# A three-helix minibinder against a reverse transcriptase Ty1/copia-type domain-containing protein

The starting design was a 76-residue minibinder that laid three helices across a largely hydrophobic face of its target, a reverse transcriptase Ty1/copia-type domain-containing protein from Pentapetalae. All structures and binding outcomes described here were computed rather than measured.

Target sequence: MKDLGKLKYFLGLEIARGPEGIYVSQRKYALDIIVEAGLLNAKPCSVPTELNHKLALASALPHTNPQQYRRLIGRHIYLTFTRLELSYNVHILSQFMQNPLEEHWLAGLRVVKYLKGCPGQGIMLRSDCDMKLTAL

Starting binder: QNEKLKKALRNFKNFIKQTFQALFGIDIDDDDFAALLEVDDDDDDDDDEDRDDRVEVLQLLMEIWSKRLKLIRKIQ

Predicted complex (target, then binder):
């Protein structure tokens, strides 16, 4: 349900009440991440990240802007409210916030490319706490 | 009416701050929280029904993610 007609933007959330419950998405928030990363013209990825063993093989070259990495990961943490499939990958990437390597930054950008393929994915919240994750 | 939303916002902000600190070791302040969300209040001329929806969403999100965060911490 890409167009709910009455979406209201609130705290990075797009909220719409319907007969089945409250739909919540973070499309604008995800698009803002993509724009800030400079990846608006990049090709989307179909998976959120590579396996953990590839990150363990990452170059020892430090990322030149650790604050940039921390900001990116912090925004992805907030995105996991509606994008549960990101939780594991984002949790792994958060382990490198003190001293990120360049390969960690590149892995973070891959998550952004994944978002490009499905920026409007959200969740349906029911008043009886029956949550079903349904892809739009 | 406005007090119910204010309480829910305060609880949600505290939940986010506690979550970032507990799981990721990140201290965020009120300015970081606002920058994280890019809030614009010019279009918030909404009725009581919209405020009730906002309160319900915040409460449900905190409840759902509290359960999931407990499971994640037990695995780690």
């Amino acid at each position: 349900m890409k167009d709910l007609g009455k979406l209201k933007y609130f705290l990075g959330l797009e909220i719409a009440r319907g007969p089945e419950g409250i739909y919540v998405s973070q499309r604008k928030y995800a698009l803002d991440i993509i724009v800030e990363a400079g990846l608006l013209n990049a090709k989307p990825c179909s998976v959120p990240t590579e396996l953990n063993h590839k990150l363990a093989l990452a170059s020892a070259l430090p990322h030149t802007n650790p604050q940039q990495y921390r900001r990116l990961i912090g925004r992805h943490i907030y995105l996991t409210f509606t994008r549960l499939e990101l939780s594991y990958n984002v949790h792994i990437l958060s382990q490198f916030m003190q001293n990120p390597l360049e390969e960690h930054w590149l892995a973070g950008l891959r998550v952004v490319k994944y978002l490009k393929g499905c920026p409007g994915q959200g969740i349906m919240l029911r008043s009886d706490c029956d949550m079903k994750l349904t892809a739009l | 009416q406005n007090e119910k939303l204010k309480k829910a916002l305060r609880n949600f902000k505290n939940f986010i701050k506690q979550t970032f600190q507990a799981l990721f070791g990140i201290d965020i302040d009120d300015d970081d929280f606002a920058a994280l969300l890019e809030v614009d209040d010019d279009d918030d001329d909404d009725d009581d029904e919209d405020r009730d929806d906002r309160v319900e969403v915040l409460q449900l999100l905190m409840e759902i993610w509290s359960k999931r965060l407990k499971l994640i911490r037990k695995i780690q």

Binder helix 1 presented phenylalanines to the target's helices, around Ile77, Tyr78 and Phe81. Helix 2 lay beside target Gly74 and Arg75, and helix 3 crossed the strands bearing target Phe10, Arg17 and Leu125. Each variant was made from the best design so far, the incumbent, and compared with it. All mutations were in the binder.

## The target's helical face and its borders

The first variant combined L23Y and F24Y at the end of helix 1. Leu23 had grazed target His91, while Phe24 lay against Ile77, His91 and Ser94. The pair was predicted to strengthen binding, and this variant became the incumbent. Tyr23 still only grazed His91, and Tyr24 kept Ile77 and Ser94. Tyrosine may suit this partly polar patch, although the contacts did not explain the gain.

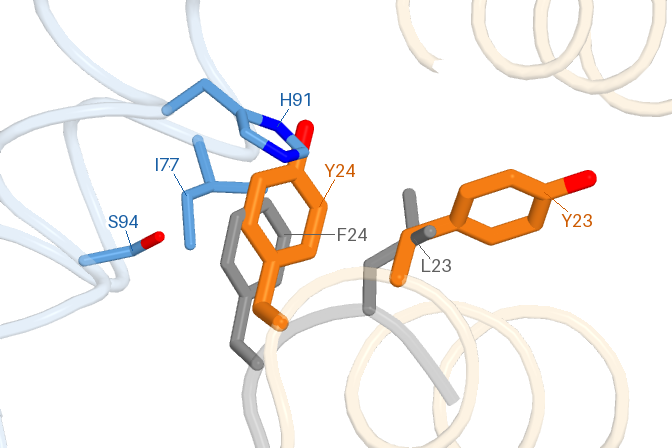
F24Y and L23Y near target Ile77, His91 and Ser94, with old side chains gray, new ones orange and target residues blue. The close-ups each come from a single predicted structure, whose polar contacts are dashed; the description keeps to bonds found in a majority of the models.

L5I, R54I and R68Q came next. Leu5 had brushed target Phe10, Arg54 rested on it, and Arg68 touched Leu84 while hydrogen-bonding to the backbone of Thr80 and Phe81. Predicted binding went down. Both isoleucines preserved the old contacts, whereas Gln68 kept only Leu84. The lost hydrogen bonds may have mattered in this setting, but no mutation was tested alone.

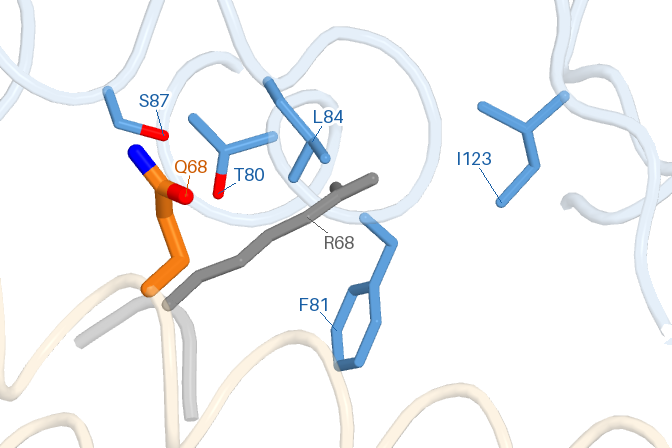
R68Q near target Thr80, Phe81, Leu84 and Ser87.

F20M, Y24A and L36A altered residues on the target's helices. Phe20 had covered target Gly74 and Ile77, and Tyr24 met Ile77 and Ser94. Leu36 lay against Gly74 and Arg75, with a backbone hydrogen bond to Tyr29. Relative to the incumbent, the variant reduced modelled binding. Met20 kept both partners, but Ala24 touched only Met97 and Ala36 retained only its hydrogen bond. The alanines probably left too much surface uncovered.

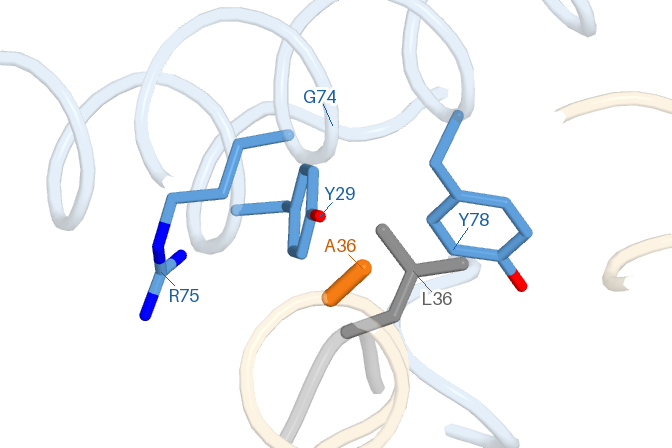
L36A near target Tyr29, Gly74, Arg75 and Tyr78.

E38F, D50Y and R54Q each removed a charge. Glu38 had paired with target Arg75 while sitting near the like-charged Glu36, Asp50 paired with Lys8, and Arg54 touched Phe10. In their presence, predicted binding appeared essentially unaffected, and the incumbent was kept. Phe38 spread over target Tyr29, Asp32, Ile33, Glu36 and Arg75, Tyr50 reached Lys6, Lys8 and Ile15, and Gln54 kept Phe10. New packing may have offset the lost salt bridges.

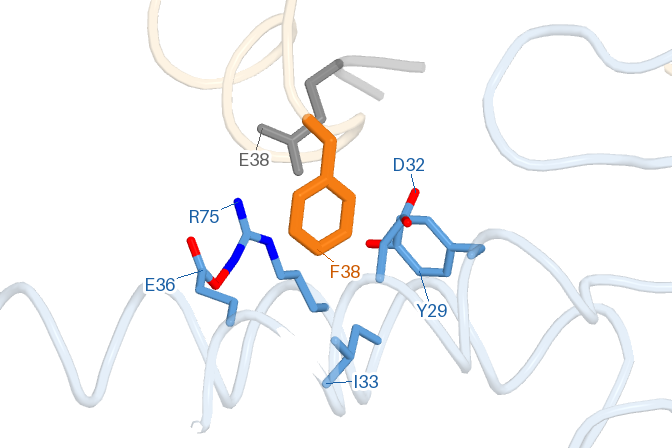
E38F among target Tyr29, Asp32, Ile33, Glu36 and Arg75.

F20D, D32E and L37I followed. Phe20 had covered target Gly74 and Ile77, binder Asp32 formed a salt bridge with Arg70, and Leu37 met Leu11 and Tyr78. Owing to these mutations, the modelled complex weakened. Glu32 and Ile37 kept their partners, but Asp20 scarcely reached Ile77. A short, charged side chain on a nonpolar patch was the likeliest cause.

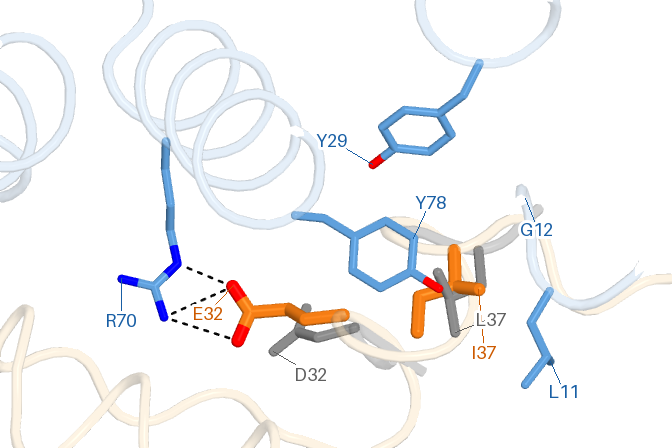
L37I and D32E near target Leu11, Tyr29, Arg70 and Tyr78.

D32W replaced the binder's partner for target Arg70, and L58D replaced a leucine resting on target Phe10. The combination was predicted to weaken binding greatly. Trp32 lay against Gly74 without the salt bridge, and Asp58 stayed beside Phe10, an unfavorable neighbor for a carboxylate. Either change could have been costly, and binder Glu38 also lost its pairing with target Arg75.

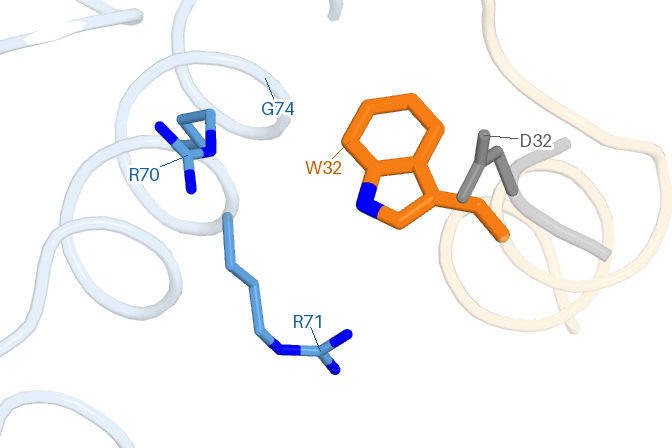
D32W near target Arg70, Arg71 and Gly74.

F12M, L36N and R68S touched all three helices. Phe12 had met target Leu11 and Tyr78; Leu36 contacted Tyr29, Gly74 and Arg75; and Arg68 engaged Thr80, Phe81 and Leu84. Predicted binding fell steeply. The binder shifted, Met12 traded Tyr78 for Phe81, and Asn36 and Ser68 made only glancing contacts. Loosening several anchors together probably let the pose slip.

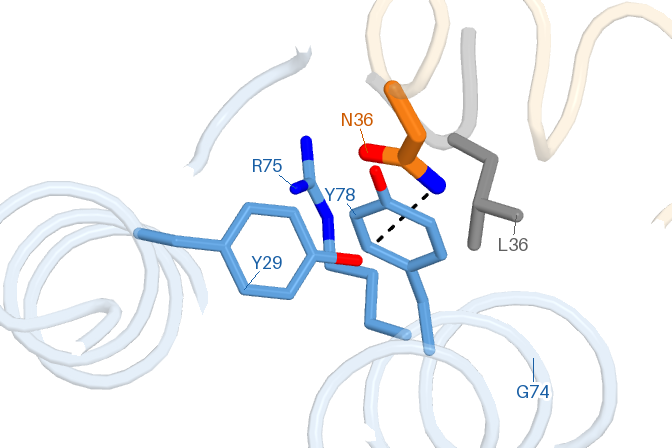
L36N near target Tyr29, Gly74, Arg75 and Tyr78.

## Helix 3 and the target's strands

K7I was combined with I64Y and W65V. Lys7 had no steady partner, Ile64 just reached target Leu125, and Trp65 lay against Ile77 and Phe81. The variant improved modelled binding and became the incumbent. Ile7 remained off the interface and Val65 kept Phe81, while Tyr64 spanned Leu84, Ile123, Leu125 and Met131. Moving the aromatic bulk from position 65 to 64 plausibly filled this hydrophobic patch better.

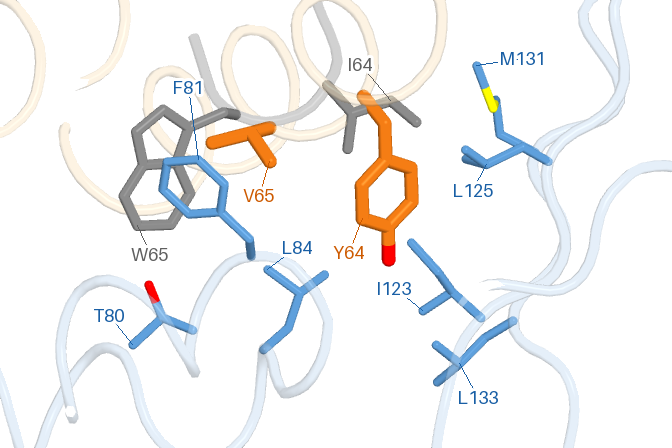
I64Y and W65V near target Phe81, Leu84, Ile123, Leu125 and Met131.

F20V, I26L and L60I exchanged one hydrophobic residue for another at each site. Phe20 had covered target Gly74 and Ile77, Ile26 touched Met97, and Leu60 met Leu125, Arg126 and Ser127. With these mutations, predicted binding appeared diminished. Leu26 kept Met97 and Ile60 kept only Leu125, while Val20 hardly reached Ile77. Valine was probably too short to replace the ring, and binder Asp32 also lost target Arg70.

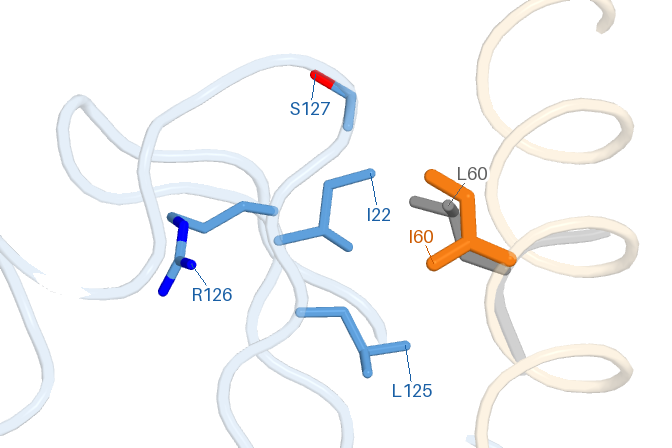
L60I near target Ile22, Leu125, Arg126 and Ser127.

D53G and Q76E affected the start of helix 3 and the binder's tail. Asp53 had formed salt bridges with target Lys8 and Arg17, whereas Gln76 had no steady partner. The modelled complex stayed about as strong as before, and the incumbent stood. Gly53 only brushed Arg17, and Glu76 remained free. The salt bridges seemed dispensable, perhaps because binder Glu56 still paired with Arg17.

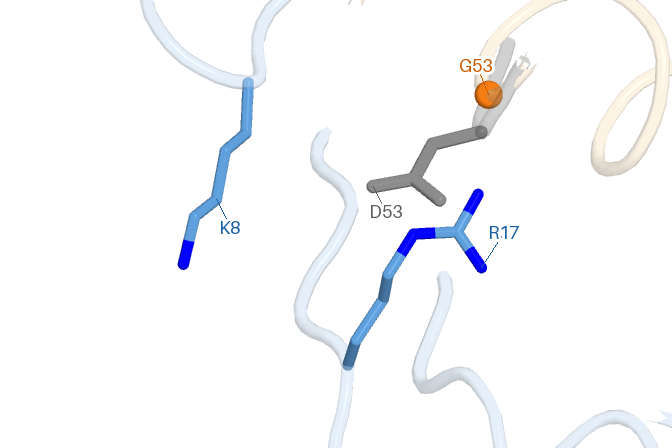
D53G near target Lys8 and Arg17.

The next variant carried L36A, D53S and E56R. Leu36 had contacted target Tyr29, Gly74, Arg75 and Tyr78. Asp53 paired with Lys8 and Arg17, and Glu56 paired with Arg17 and touched Ile22. These mutations were predicted to weaken binding severely. Ala36 met only Arg71, Ser53 grazed Arg17, and Arg56 grazed Ser127. Replacing both acidic partners of Arg17, one with a like charge, probably compounded the loss of packing in helix 2.

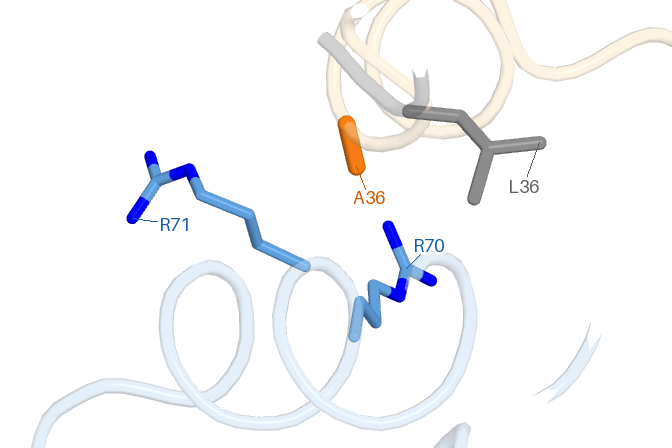
L36A near target Arg70 and Arg71, with the old binder laid onto the new pose.

L37R, E56D and L61V were then tried together. Leu37 had rested on target Leu11 and Tyr78, Glu56 engaged Arg17 and Ile22, and Leu61 sat against Leu13 and Phe81. Computed binding dropped sharply. Arg37 and Val61 made only marginal contacts, and Asp56 had no steady partner. Aspartate preserved the charge but apparently lacked the reach, while the other mutations thinned the hydrophobic packing.

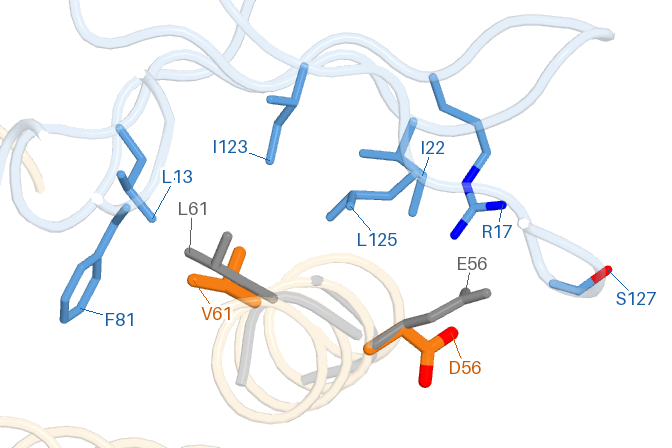
L61V and E56D near target Leu13, Arg17, Ile22, Phe81 and Leu125.

## Around target Met97 and Leu125

I26V, L60A and R68Q each shortened a side chain. Ile26 had touched target Met97; Leu60 met Leu125, Arg126 and Ser127; and Arg68 now contacted only Leu84. The variant improved predicted binding and became the incumbent. Val26, Ala60 and Gln68 kept Met97, Leu125 and Leu84, respectively. Elsewhere, binder Thr19 reached target Phe81, and Tyr24 gained hydrogen bonds to Thr80 and Ser94. Less bulk may have let the helices settle. Unlike in the earlier R68Q variant, Arg68 had no hydrogen bonds to lose.

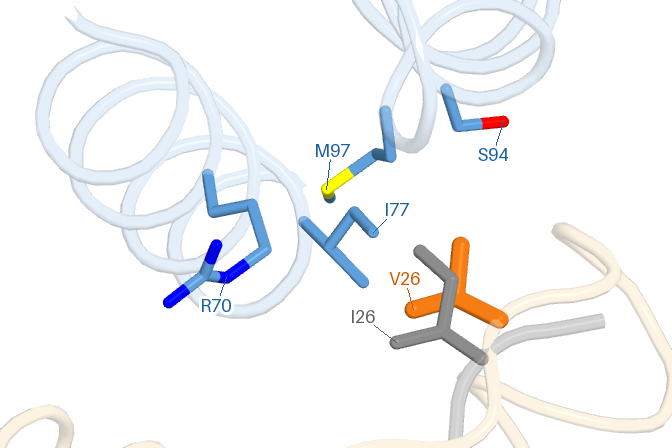
I26V near target Arg70, Ile77, Ser94 and Met97.

D32H and A60L changed the binder's partner for target Arg70 and the alanine against target Leu125. In their presence, modelled binding appeared diminished. His32 found no steady partner, while Leu60 regained Arg126 and Ser127. The broken salt bridge could explain the decline, as could crowding by leucine, since binder Tyr64 lost target Leu84.

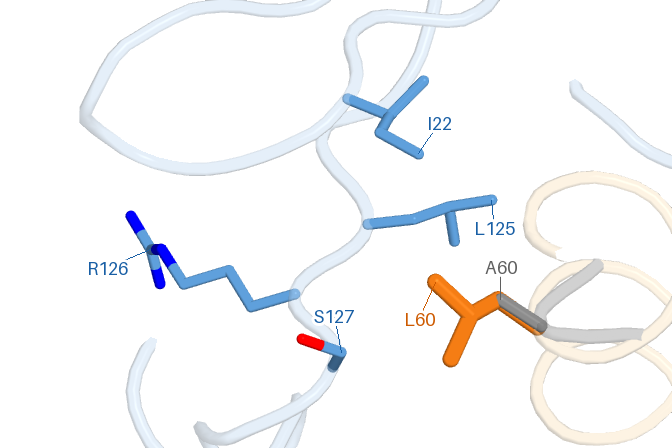
A60L near target Ile22, Leu125, Arg126 and Ser127.

## Around target Gly74, Ile77 and Phe81

F20Y and Y24F moved a hydroxyl between rings, alongside V65I. Phe20 had covered target Gly74 and Ile77, and Val65 touched Phe81. Tyr24 lay against Ile77, Val90 and His91, with side-chain hydrogen bonds to Thr80 and Ser87. Owing to these mutations, the modelled complex weakened greatly. Tyr20 bonded to the backbone of Gly74 and Tyr78, and Ile65 kept Phe81, but Phe24 could not bond to Thr80 or Ser87 through its side chain. That loss probably contributed, as did the withdrawal of binder Phe12 and Phe15 from target Phe81.

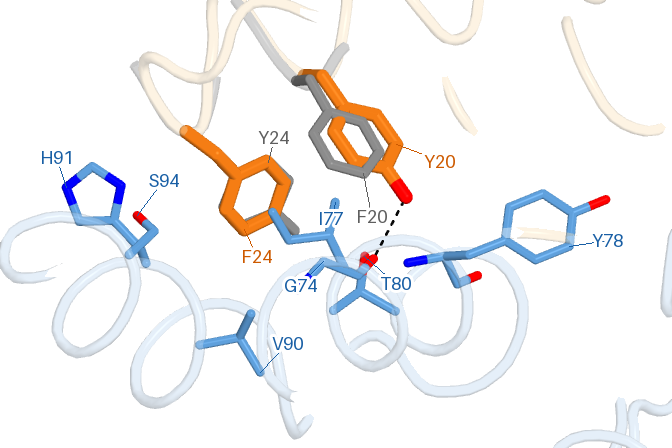
Y24F and F20Y near target Gly74, Ile77, Tyr78, Thr80 and His91.

Y24L, E56N and L61E altered the tyrosine bonded to target Thr80 and Ser87, the glutamate paired with Arg17, and the leucine against Leu13 and Phe81. Together they were predicted to weaken binding markedly. The pose shifted, leaving Leu24 against Ile77 and Met97 and Asn56 without a steady partner. Glu61 hydrogen-bonded to Tyr78 but placed a charge among hydrophobic residues. This may have disrupted the center of the interface, where binder Phe12, Phe15 and Ile16 all lost target Phe81.

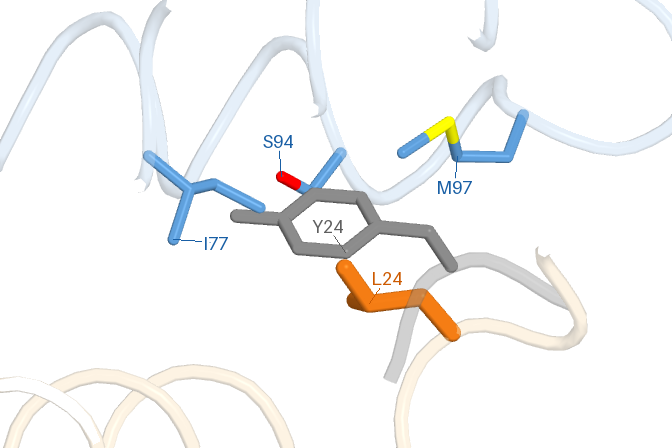
Y24L near target Ile77, Ser94 and Met97, with the old binder laid onto the new pose.

F20Y was also combined with D53N and L61A. Phe20 had covered target Gly74 and Ile77, Asp53 paired with Arg17, and Leu61 met Leu13 and Phe81. Predicted binding went far down. Tyr20 again bonded to the target's backbone, Asn53 only grazed Arg17, and Ala61 only grazed Leu125. Because removing Asp53 had been tolerated earlier, the gap left by Leu61 and the added hydroxyl were the stronger suspects.

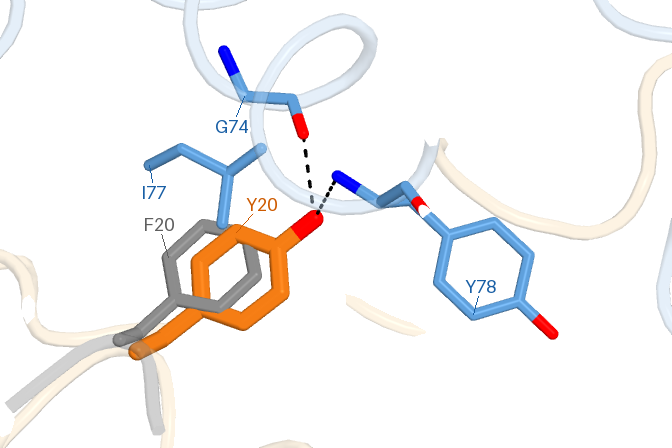
F20Y near target Gly74, Ile77 and Tyr78.

Another variant joined F20Y, at the same patch, to D44E and D45F, which replaced loop residues with no steady partners. It reduced modelled binding relative to the incumbent. Glu44 stayed free, Phe45 reached target Lys8, and Tyr20 repeated its backbone bonds. As in every F20Y variant, binder Asp32 lost target Arg70, suggesting that accommodating the hydroxyl disturbed helix 2.

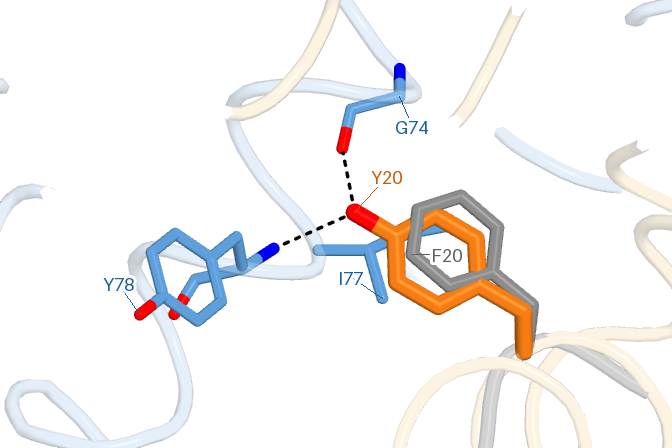
F20Y beside target Gly74, Ile77 and Tyr78.

## What the target favors

The best design carried K7I, L23Y, F24Y, I26V, L60A, I64Y, W65V and R68Q. It was predicted to bind far better than the starting design, with a confidently modelled interface.

Final binder: QNEKLKIALRNFKNFIKQTFQAYYGVDIDDDDFAALLEVDDDDDDDDDEDRDDRVEVLQALMEYVSKQLKLIRKIQ

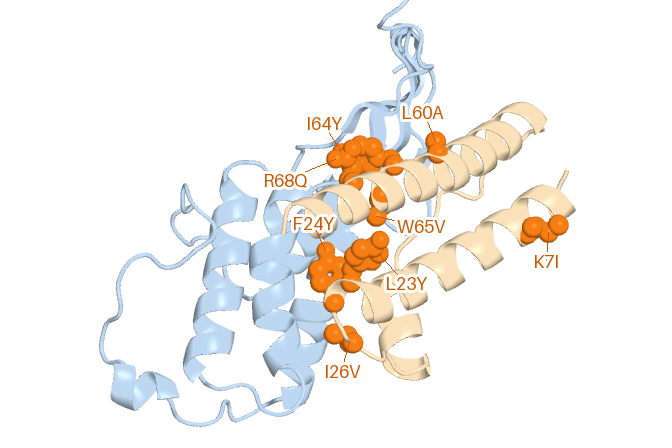
The final complex, with the target pale blue, the binder pale orange and side chains that differ from the start as orange spheres.

The predictions favored hydrophobic coverage of target Ile77, Tyr78 and Phe81, supplied by binder Phe12, Ile16, Phe20, Leu36, Leu37 and Leu61. Every variant that replaced Phe20, Leu36 or Leu61 fared worse, although mutations always came in groups, so individual effects remain inferences.

Tyrosine was favored at binder position 24, where its hydroxyl could reach target Thr80 and Ser87, and at position 64, against target Leu84, Ile123 and Leu125. Small nonpolar side chains sufficed at binder positions 26, 60 and 65. At the edges, the models favored binder Asp32 opposite target Arg70 and the full length of binder Glu56 opposite target Arg17, while the charges at binder positions 38, 50, 53 and 54 seemed more negotiable.

The changes to avoid, on these predictions, were placing charges on the hydrophobic face, shortening the central leucines, and adding a hydroxyl at binder position 20, whose new hydrogen bonds never came with better computed binding.